# Mutating an antibody Fv against a Blastomonas tail assembly chaperone

The starting design was an antibody Fv that sat with its heavy CDR-H3 along a strand of the target, a tail assembly chaperone E/41/14-like protein from Blastomonas. All complexes described here were modeled, so both the structures and the binding outcomes are predictions rather than measurements.

Target sequence: MAAQTIHRLKHPVALQFRQSDGSIRDESITELKLRRPAARDLRLVDSYGSQMVGMMIALIAALSGQEIEVIEKLDAEDFGDLSDVVSDFLPDGPKTGATG

Starting design: VH: QVQLVQSGAEVKKPGASVKVSCKASGYIYKYDEISWVRQAPGQGIEWMGWIQLDDGKANYAQKVQGRVTMTTDRSTSTAYMDLRSLRSDDTAVYYCARLPIIIFPDDDHDIDKDVWGQGTTVTVSS VL: DVVMTQSPLSLPVTLGQPASISCRSSQSLLDSNGNTWLNWFQQRPGQSPRRLIYKVSKRDSGVPDRFSGSGSGTDFTLKISRVEAEDVGFYYCMQNLQAPHTFGGGTKVEIK

Co-folded model of the target and the binder:
């Protein structure tokens, strides 16, 4: 089993890569593959205090392996959907799962 | 969040070869490149070449052309620089670096982070 | 190859005073899209280089605003508005308009 969850973006993020020879390569990020969090990923919650959006950006970046700047470019709809996916990974009390 | 970790220091005799590794961790984009530079003691930075991680194609500085081979191993996310026929003036610290120019076309914003390996000291002496 | 020439080679500075480093390229670094591919790197003693400035004047993340870059065509300048003790080290310009990417010879900044 590769990634735990694959989220297909409704609004892909467009990137361009300038190569050392000066040429431009186009890339569109159309999906994110999110691994299940380890306990160390949850320490990001402690780092952000009450900064909920910043915390979630950092978590999605860590779990997907993407640069924070790419996550910051997500459409709000995709960010919301991904936040819901990440919340489902997190423990949330007895027998109901937990967030954060 | 890319990190580049290089192999340890090497002591070589003239005429030998050295192979320096550069292991990447974190997300590697399809079109990322790894550049190799070196810095002789008390000297400035000299670019040696780069390798495209997607297709493994490398380009070399003319000064080292014919003596250097740059390769990648995609399964371990590791780049290699193999320098042959070593001379005493190859004594240097060798760095790998990811120097990305990634552009968001809709707002002319760039990802502006360089990442450097810690350096590998290669000493060539008789 | 594009030759990059830096001056001065050594720059003793007084804490709190401005510093200025010049870089000249053997050809224009302007591309057909209007971008100019000139960068500035800092290397503190015993450390790997760190990019400060890209595309002439854009600061990398985490670079203090006392560092600024300017210039056009073939003539470029790195300025430090108020030198601090942690600014000691070597500074290099570098062009990445075309391969091979080339560095200037470096400028040693030290506190006098």
């Amino acid at each position: 089993m590769a990634a735990q969850t694959i989220h297909r973006l409704k609004h892909p993020v467009a990137l361009q890569f300038r190569q050392s020879d000066g040429s431009i390569r186009d890339e569109s990020i159309t999906e994110l593959k999110l691994r299940r969090p380890a306990a160390r990923d949850l320490r990001l919650v402690d780092s952000y205090g009450s900064q909920m959006v910043g915390m979630m950006i950092a978590l999605i970046a860590a779990l997907s392996g993407q640069e924070i700047e790419v996550i910051e470019k997500l459409d709000a709809e995709d960010f919301g959907d991904l936040s819901d996916v990440v919340s489902d990974f997190l423990p949330d009390g007895p027998k109901t799962g937990a967030t954060g | 969040q890319v990190q580049l970790v290089q192999s340890g220091a090497e002591v070589k005799k003239p005429g030998a070869s050295v192979k320096v590794s550069c292991k990447a961790s974190g997300y590697i984009y399809k079109y990322d490149e790894i550049s190799w530079v070196r810095q002789a003691p008390g000297q400035g930075i000299e670019w040696m070449g780069w390798i495209q991680l997607d297709d493994g194609k490398a380009n070399y500085a003319q000064k080292v052309q014919g003596r250097v081979t740059m390769t990648t191993d995609r399964s371990t996310s590791t780049a290699y620089m193999d320098l042959r026929s070593l001379r005493s003036d190859d004594t240097a610290v060798y760095y790998c670096a990811r120097l990305p120019i990634i552009i968001f076309p809709d707002d002319d914003h760039d990802i502006d982070k360089d990442v450097w390996g810690q350096g590998t000291t290669v000493t060539v002496s008789s | 190859d594009v030759v990059m020439t830096q001056s001065p080679l050594s720059l003793p500075v007084t804490l709190g005073q401005p510093a200025s480093i010049s870089c000249r390229s053997s050809q224009s670094l302007l591309d057909s899209n209007g971008n100019t591919w000139l960068n500035w790197f800092q290397q503190r003693p015993g450390q790997s280089p760190r990019r400060l400035i890209y595309k002439v004047s854009k600061r990398d993340s985490g670079v203090p605003d006392r560092f600024s870059g300017s210039g056009s065509g073939t003539d470029f300048t790195l300025k430090i508005s108020r030198v601090e003790a942690e600014d000691v080290g070597f500074y290099y310009c570098m062009q990445n308009l075309q391969a091979p990417h080339t560095f200037g010879g470096g400028t040693k900044v030290e506190i006098k």

Binder residues are labeled heavy or light, and numbering runs sequentially along each chain, without an antibody scheme.

Heavy Ile101 and Ile103 formed backbone hydrogen bonds with target Arg18 and Gln16. Heavy Phe104 lay between target Leu15 on the strand and Glu69, Val70 and Lys73 on a helix, while heavy Arg98, Lys113 and Asp107 paired with target Glu67, Glu69 and Lys73, respectively. CDR-H1 contributed heavy Tyr27, Tyr29 and Tyr31. Heavy Glu33, heavy Trp50 and light His101 surrounded target Ser20, and the light chain also held target Arg18.

## 1. Heavy Y27F and W50N

The predicted effect of heavy Y27F with W50N was that binding got neither stronger nor weaker. Without its hydroxyl, heavy Phe27 still touched target Gly65 but no longer Gln66. Heavy Asn50 replaced ring packing against target Ser20 with a hydrogen bond, while light His101 lost its bond to that serine's backbone. These changes may have offset one another, and the starting design remained the running best.

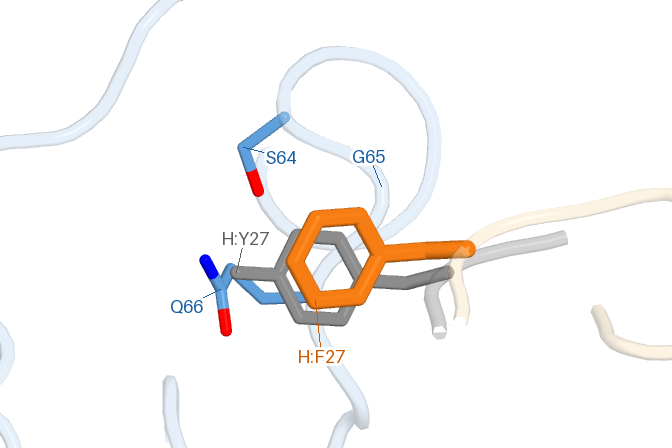
Heavy Y27F is shown near target Ser64, Gly65 and Gln66, with the old side chain in gray, the new one in orange and target residues in blue. These views use one predicted model apiece and draw its polar contacts as dashes; only those that persist from model to model count as bonds in the text.

## 2. Heavy E33V and I102L

Judged against the running best, heavy E33V with I102L conferred essentially no change in predicted binding. Heavy Val33 could not make glutamate's hydrogen bonds to target Ser20 and only grazed Gln19 and Ser20. Heavy Leu102 kept target Phe17 but let go of Leu15.

Among other shifts, heavy Asp107 lost its salt bridge to target Lys73, while heavy Ile101 reached target Phe17 and heavy His109 bonded to target Glu69. The gains may have covered the losses. Neither mutation was kept.

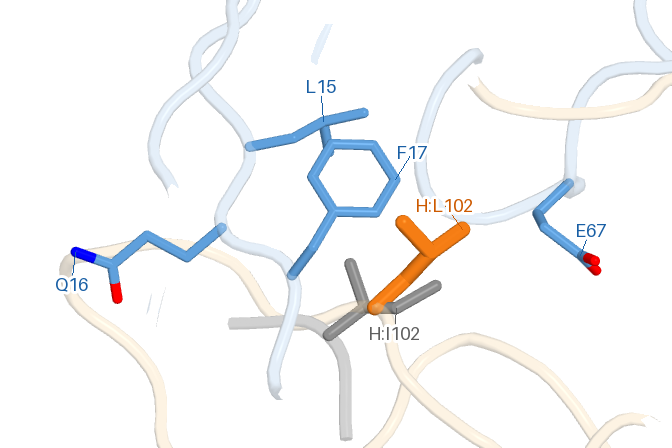
Heavy I102L is shown with target Leu15, Gln16, Phe17 and Glu67.

## 3. Heavy E33N and F104Y

For heavy E33N with F104Y, the affinity prediction was a decline from the running best. Heavy Glu33 had bonded to target Ser20, and heavy Phe104 had fitted between strand and helix. This variant could not be placed reliably on the target, so there were no trustworthy new contacts to explain the result. The pair was dropped, with neither mutation singled out.

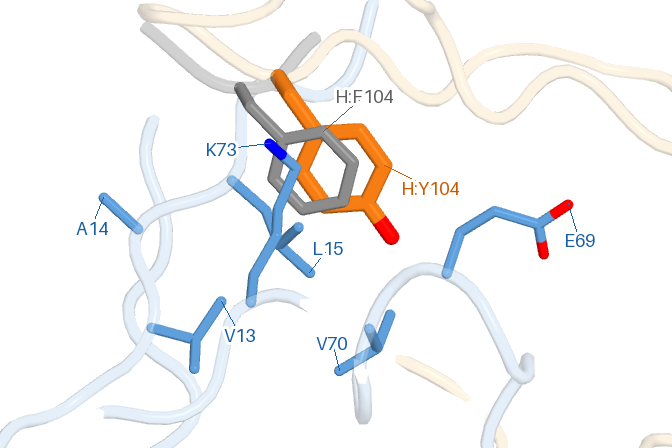
Heavy F104Y is shown with target Val13, Ala14, Leu15, Glu69, Val70 and Lys73.

## 4. Heavy Y27W

Following heavy Y27W, modeled binding was about unaltered. The tyrosine had rested against target Gly65 and Gln66, whereas the larger tryptophan found no lasting contact. That suggested this bit of loop packing contributed little. The tyrosine stayed.

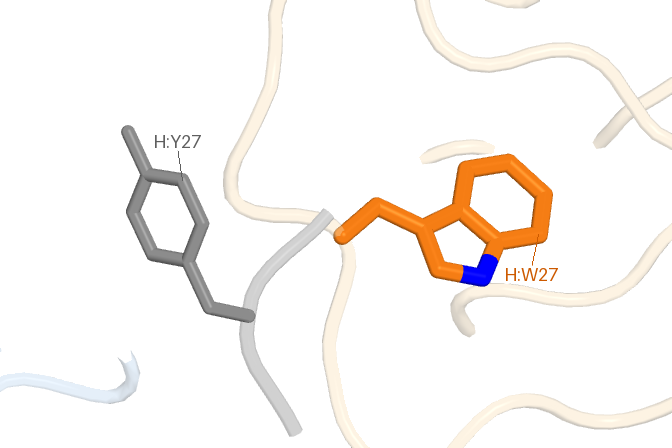
Heavy Y27W is shown with the old binder laid onto the new pose and no target residue close enough to draw.

## 5. Heavy Y31G and R98G

With heavy Y31G and R98G, predicted binding improved over the running best. Heavy Gly31 gave up the ring's contacts with target Phe17 and Arg25, kept the backbone hydrogen bond to target Gln19 and added one to Glu27. Heavy Gly98 lost the salt bridge to target Glu67.

Nearby, heavy Lys30 settled against target Glu27, and target Arg25 gained a hydrogen bond with heavy Gln52 and a salt bridge with heavy Asp54. Removing the bulky ring plausibly let these polar groups meet, although neither mutation was tested alone. Both were carried forward.

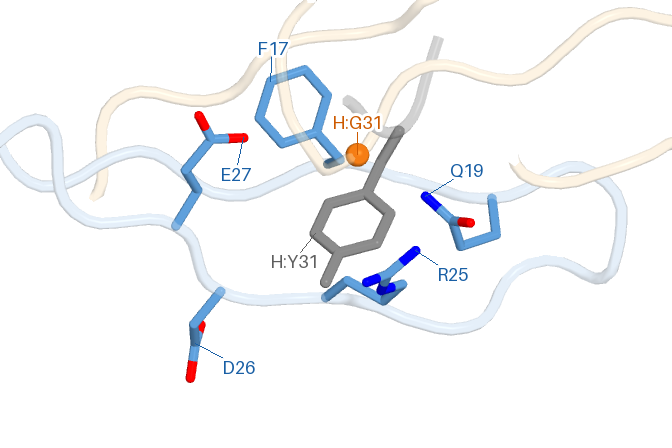
Heavy Y31G is shown with target Phe17, Gln19, Arg25, Asp26 and Glu27.

## 6. Heavy D108G

The expected effect of heavy D108G was that binding got stronger. Neither aspartate nor glycine made a stable target contact at this CDR-H3 position, so the contacts did not explain the gain. Glycine may have eased the loop's geometry or reduced repulsion within its run of aspartates. The mutation joined the running best.

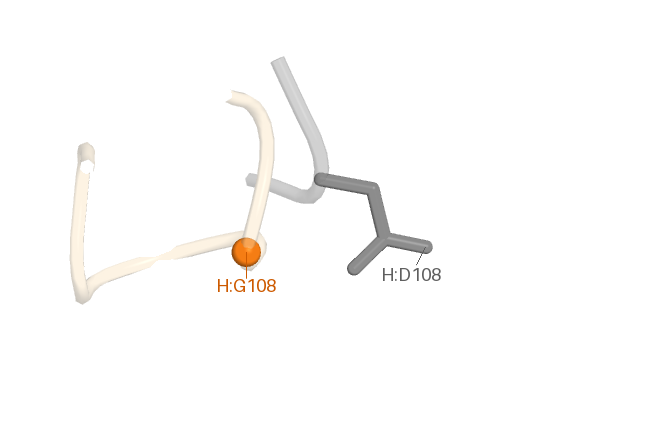
Heavy D108G is shown with no target residue close enough to draw.

## 7. Heavy I101V

Compared with the running best, heavy I101V conferred no real change in computed binding. Valine kept both the backbone hydrogen bond and the packing with target Arg18. Both side chains are beta-branched and suit an extended backbone, so isoleucine's extra carbon appeared dispensable. The mutation was not adopted.

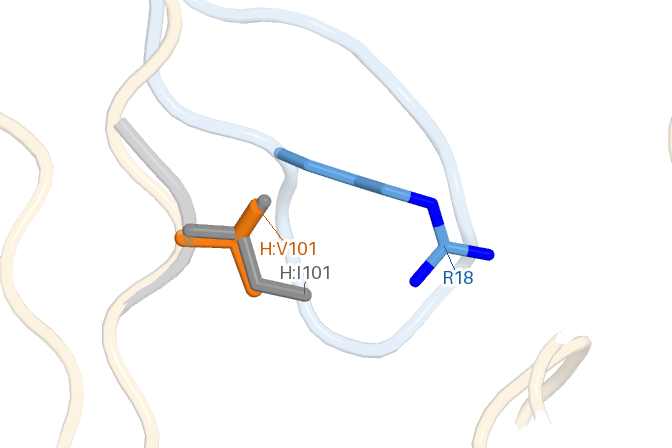
Heavy I101V is shown beside target Arg18.

## 8. Heavy F104L and I111R

Predicted affinity for heavy F104L with I111R fell below the running best. Heavy Leu104 still reached target Leu15 and Lys73 but not Glu69 or Val70, and neighboring heavy Pro105 came away from target Ala14 and Leu15. Heavy Arg111 formed salt bridges with target Glu67 and Glu69, where isoleucine had simply packed.

Salt bridges carry a desolvation cost, and these may not have repaid the lost nonpolar contact. Both mutations were discarded.

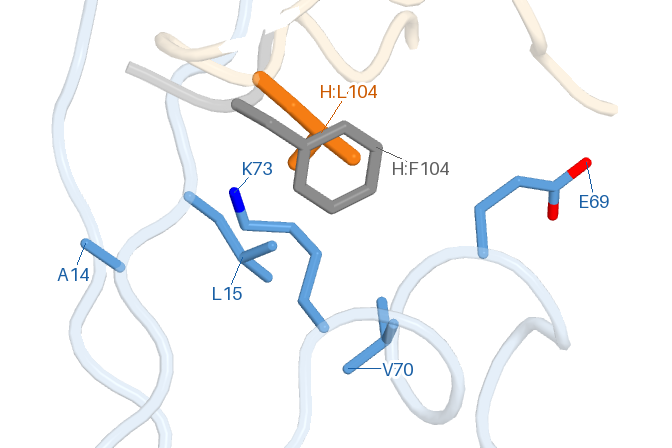
Heavy F104L is shown with target Ala14, Leu15, Glu69, Val70 and Lys73.

## 9. Light L97V

After light L97V, predicted binding was much the same. This CDR-L3 position bonded to target Arg18 through its backbone, which valine did too, so the side-chain swap probably mattered little. Leucine was retained.

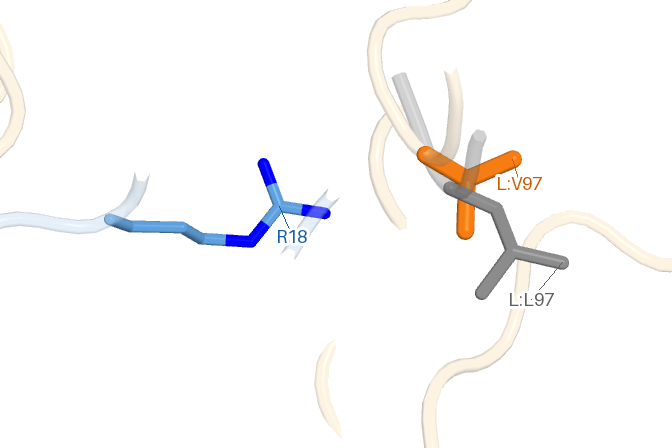
Light L97V is shown beside target Arg18.

## 10. Heavy G98R and P100L

With heavy G98R and P100L, modeled binding improved over the running best. Restoring heavy Arg98 brought back the salt bridge to target Glu67. Heavy Leu100 lay against target Phe17 and Glu67, where proline had made no consistent contact. Heavy Tyr27 also gained a hydrogen bond to target Glu27 and heavy Asp55 a salt bridge to target Arg25, though heavy Ile111 left target Glu67.

Charge pairing and better cover for the target's aromatic ring could both have helped. Both mutations were kept, which also showed that the design could advance without glycine at heavy position 98.

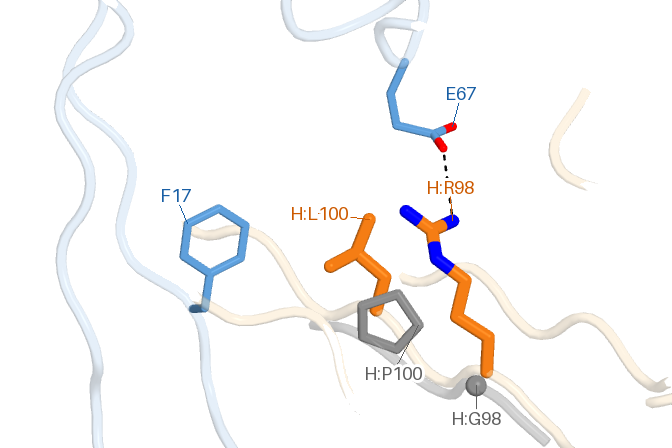
Heavy P100L and G98R are shown with target Phe17 and Glu67.

## 11. Heavy I101V

On this new background, heavy I101V was predicted to leave binding about where it was. The contacts with target Arg18 again survived. Heavy Gln52 gained a hydrogen bond to target Gln19 while heavy Leu100 lost touch with target Glu67, apparently an even trade. Isoleucine stayed.

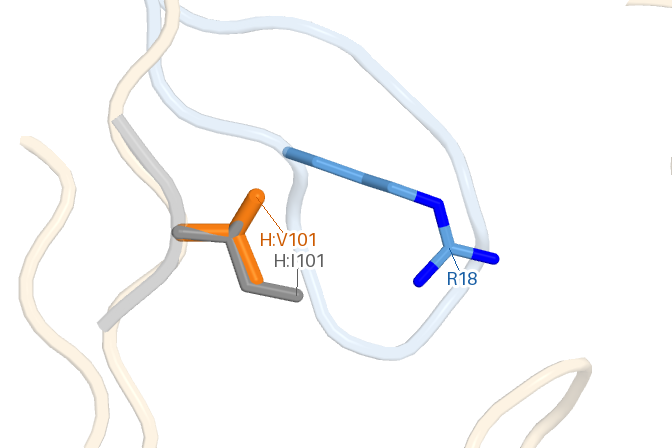
Heavy I101V is shown next to target Arg18.

## 12. Heavy P105D

Judged against the running best, heavy P105D conferred diminished predicted binding. Proline had nestled against target Ala14, Leu15 and Gln16, and aspartate held none of those contacts. A charged side chain that favors water was probably a poor match for this partly nonpolar stretch, and the loop may also have missed proline's rigidity. Proline was retained.

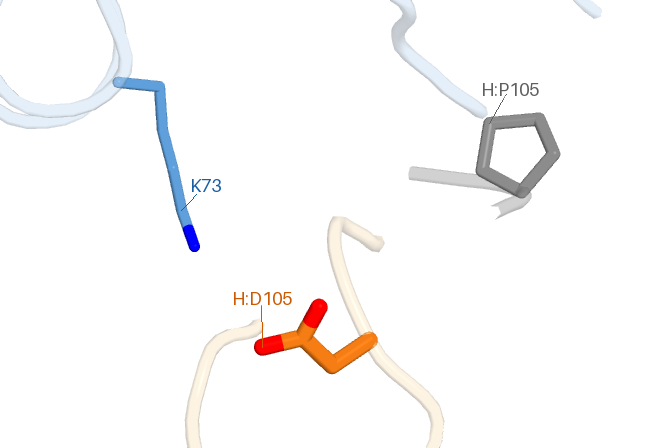
Heavy P105D is shown with target Lys73, with the old binder laid onto the new pose.

## 13. Heavy D112V

For heavy D112V, the affinity prediction was an improvement over the running best. Neither residue touched the target consistently. Heavy Asp106 gained contact with target Lys73, while heavy Tyr27 lost a backbone bond to target Gly65, and heavy Tyr29 lost a bond to target Glu67 and contact with Val70.

Those shifts did not readily explain the gain. Less negative charge near target Glu67 and Glu69 might have helped, although the close approach of heavy Asp112 to target Glu69 had already disappeared in variant 5. The valine was carried forward.

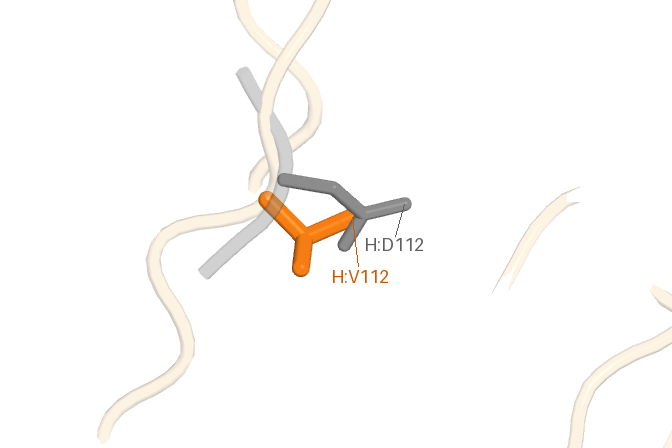
Heavy D112V is shown with no target residue near enough to draw.

## 14. Heavy K30S and F104L

Following heavy K30S and F104L, predicted binding was greatly reduced. Heavy Leu104 touched only target Lys73, losing Leu15, Glu69 and Val70. Heavy Ser30 bonded to target Glu27 but lacked the lysine's packing there and its backbone bonds to target Arg25 and Glu27. Heavy Tyr27 also lost target Glu27 and Ile29, and heavy Gln52 lost target Arg25.

Two parts of the interface seemed to loosen together. Both variants containing heavy F104L fared worse, which pointed to a role for the ring without isolating it. The running best stood.

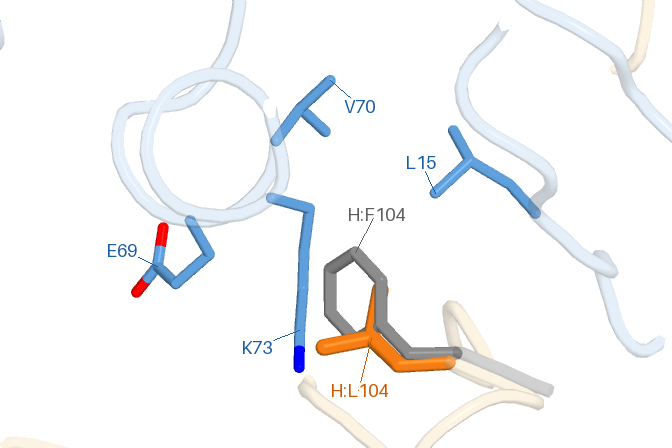
Heavy F104L is shown with target Leu15, Glu69, Val70 and Lys73.

## 15. Heavy Y27T and I102P

With heavy Y27T and I102P, modeled binding deteriorated sharply versus the running best. Heavy Thr27 exchanged the tyrosine's contacts with target Glu27 and Ile29 for hydrogen bonds to the backbone of target Ser64 and Gly65 and packing against Gln66. Heavy Pro102 still met target Phe17, but heavy Ile101 lost its packing with target Arg18, heavy Tyr29 its packing with target Gln66, and heavy Gln52 its bond to target Arg25.

Proline may have strained the segment paired with the target strand, or threonine may have displaced CDR-H1. Neither mutation was kept.

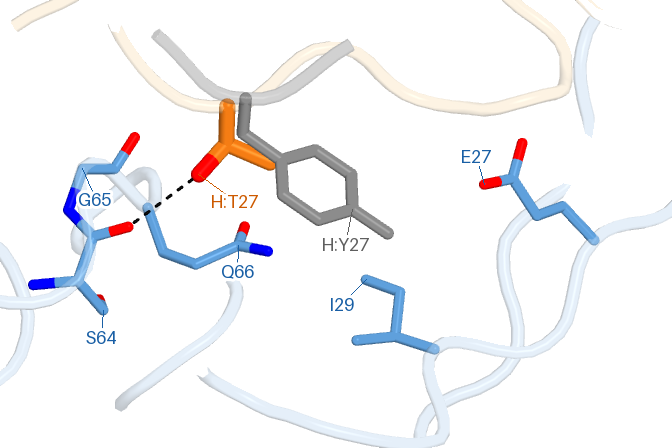
Heavy Y27T is shown with target Glu27, Ile29, Ser64, Gly65 and Gln66.

## The final design and what the predictions favored

The best design overall was variant 13, carrying heavy Y31G, P100L, D108G and D112V, with heavy Arg98 restored. It was predicted to bind far better than the start, and its interface was modeled with confidence.

Final design: VH: QVQLVQSGAEVKKPGASVKVSCKASGYIYKGDEISWVRQAPGQGIEWMGWIQLDDGKANYAQKVQGRVTMTTDRSTSTAYMDLRSLRSDDTAVYYCARLLIIIFPDDGHDIVKDVWGQGTTVTVSS VL: DVVMTQSPLSLPVTLGQPASISCRSSQSLLDSNGNTWLNWFQQRPGQSPRRLIYKVSKRDSGVPDRFSGSGSGTDFTLKISRVEAEDVGFYYCMQNLQAPHTFGGGTKVEIK

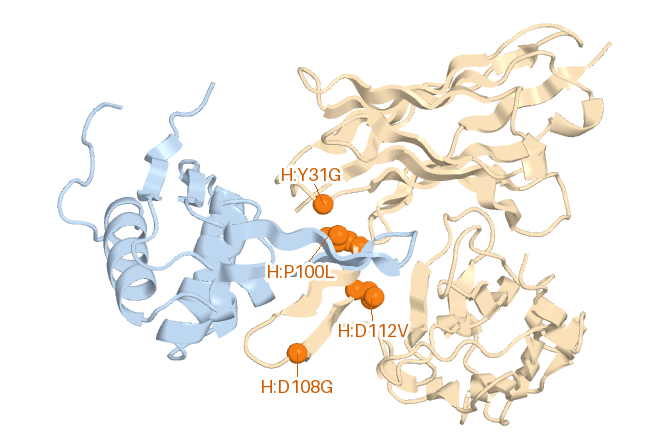
The whole final complex is shown with the target in pale blue, the binder in pale orange and side chains that differ from the start as orange spheres.

The predictions favored a CDR-H3 that paired its backbone with target Arg18 and Gln16 through heavy positions 101 and 103, with either isoleucine or valine at 101. Around that pairing they favored nonpolar side chains: heavy Leu100 and Ile102 over target Phe17, heavy Phe104 between strand and helix, and heavy Pro105 against target Ala14 to Gln16.

The best model surrounded this core with complementary charges, placing heavy Arg98 and Lys113 at target Glu67 and Glu69, heavy Asp106 and Asp107 at target Lys73, and heavy Asp54 at target Arg25. In CDR-H1, glycine at heavy 31 accompanied a broader hold on target Arg25 and Glu27. The only gains traced to single mutations came from replacing noncontacting aspartates, with glycine at heavy 108 and valine at heavy 112.

The clearest thing to avoid was aspartate at heavy 105. On the evidence of paired mutations only, the predictions also disfavored leucine or tyrosine at heavy 104 and proline at heavy 102, though their partners, heavy I111R, K30S, E33N and Y27T, may have caused some or all of those losses.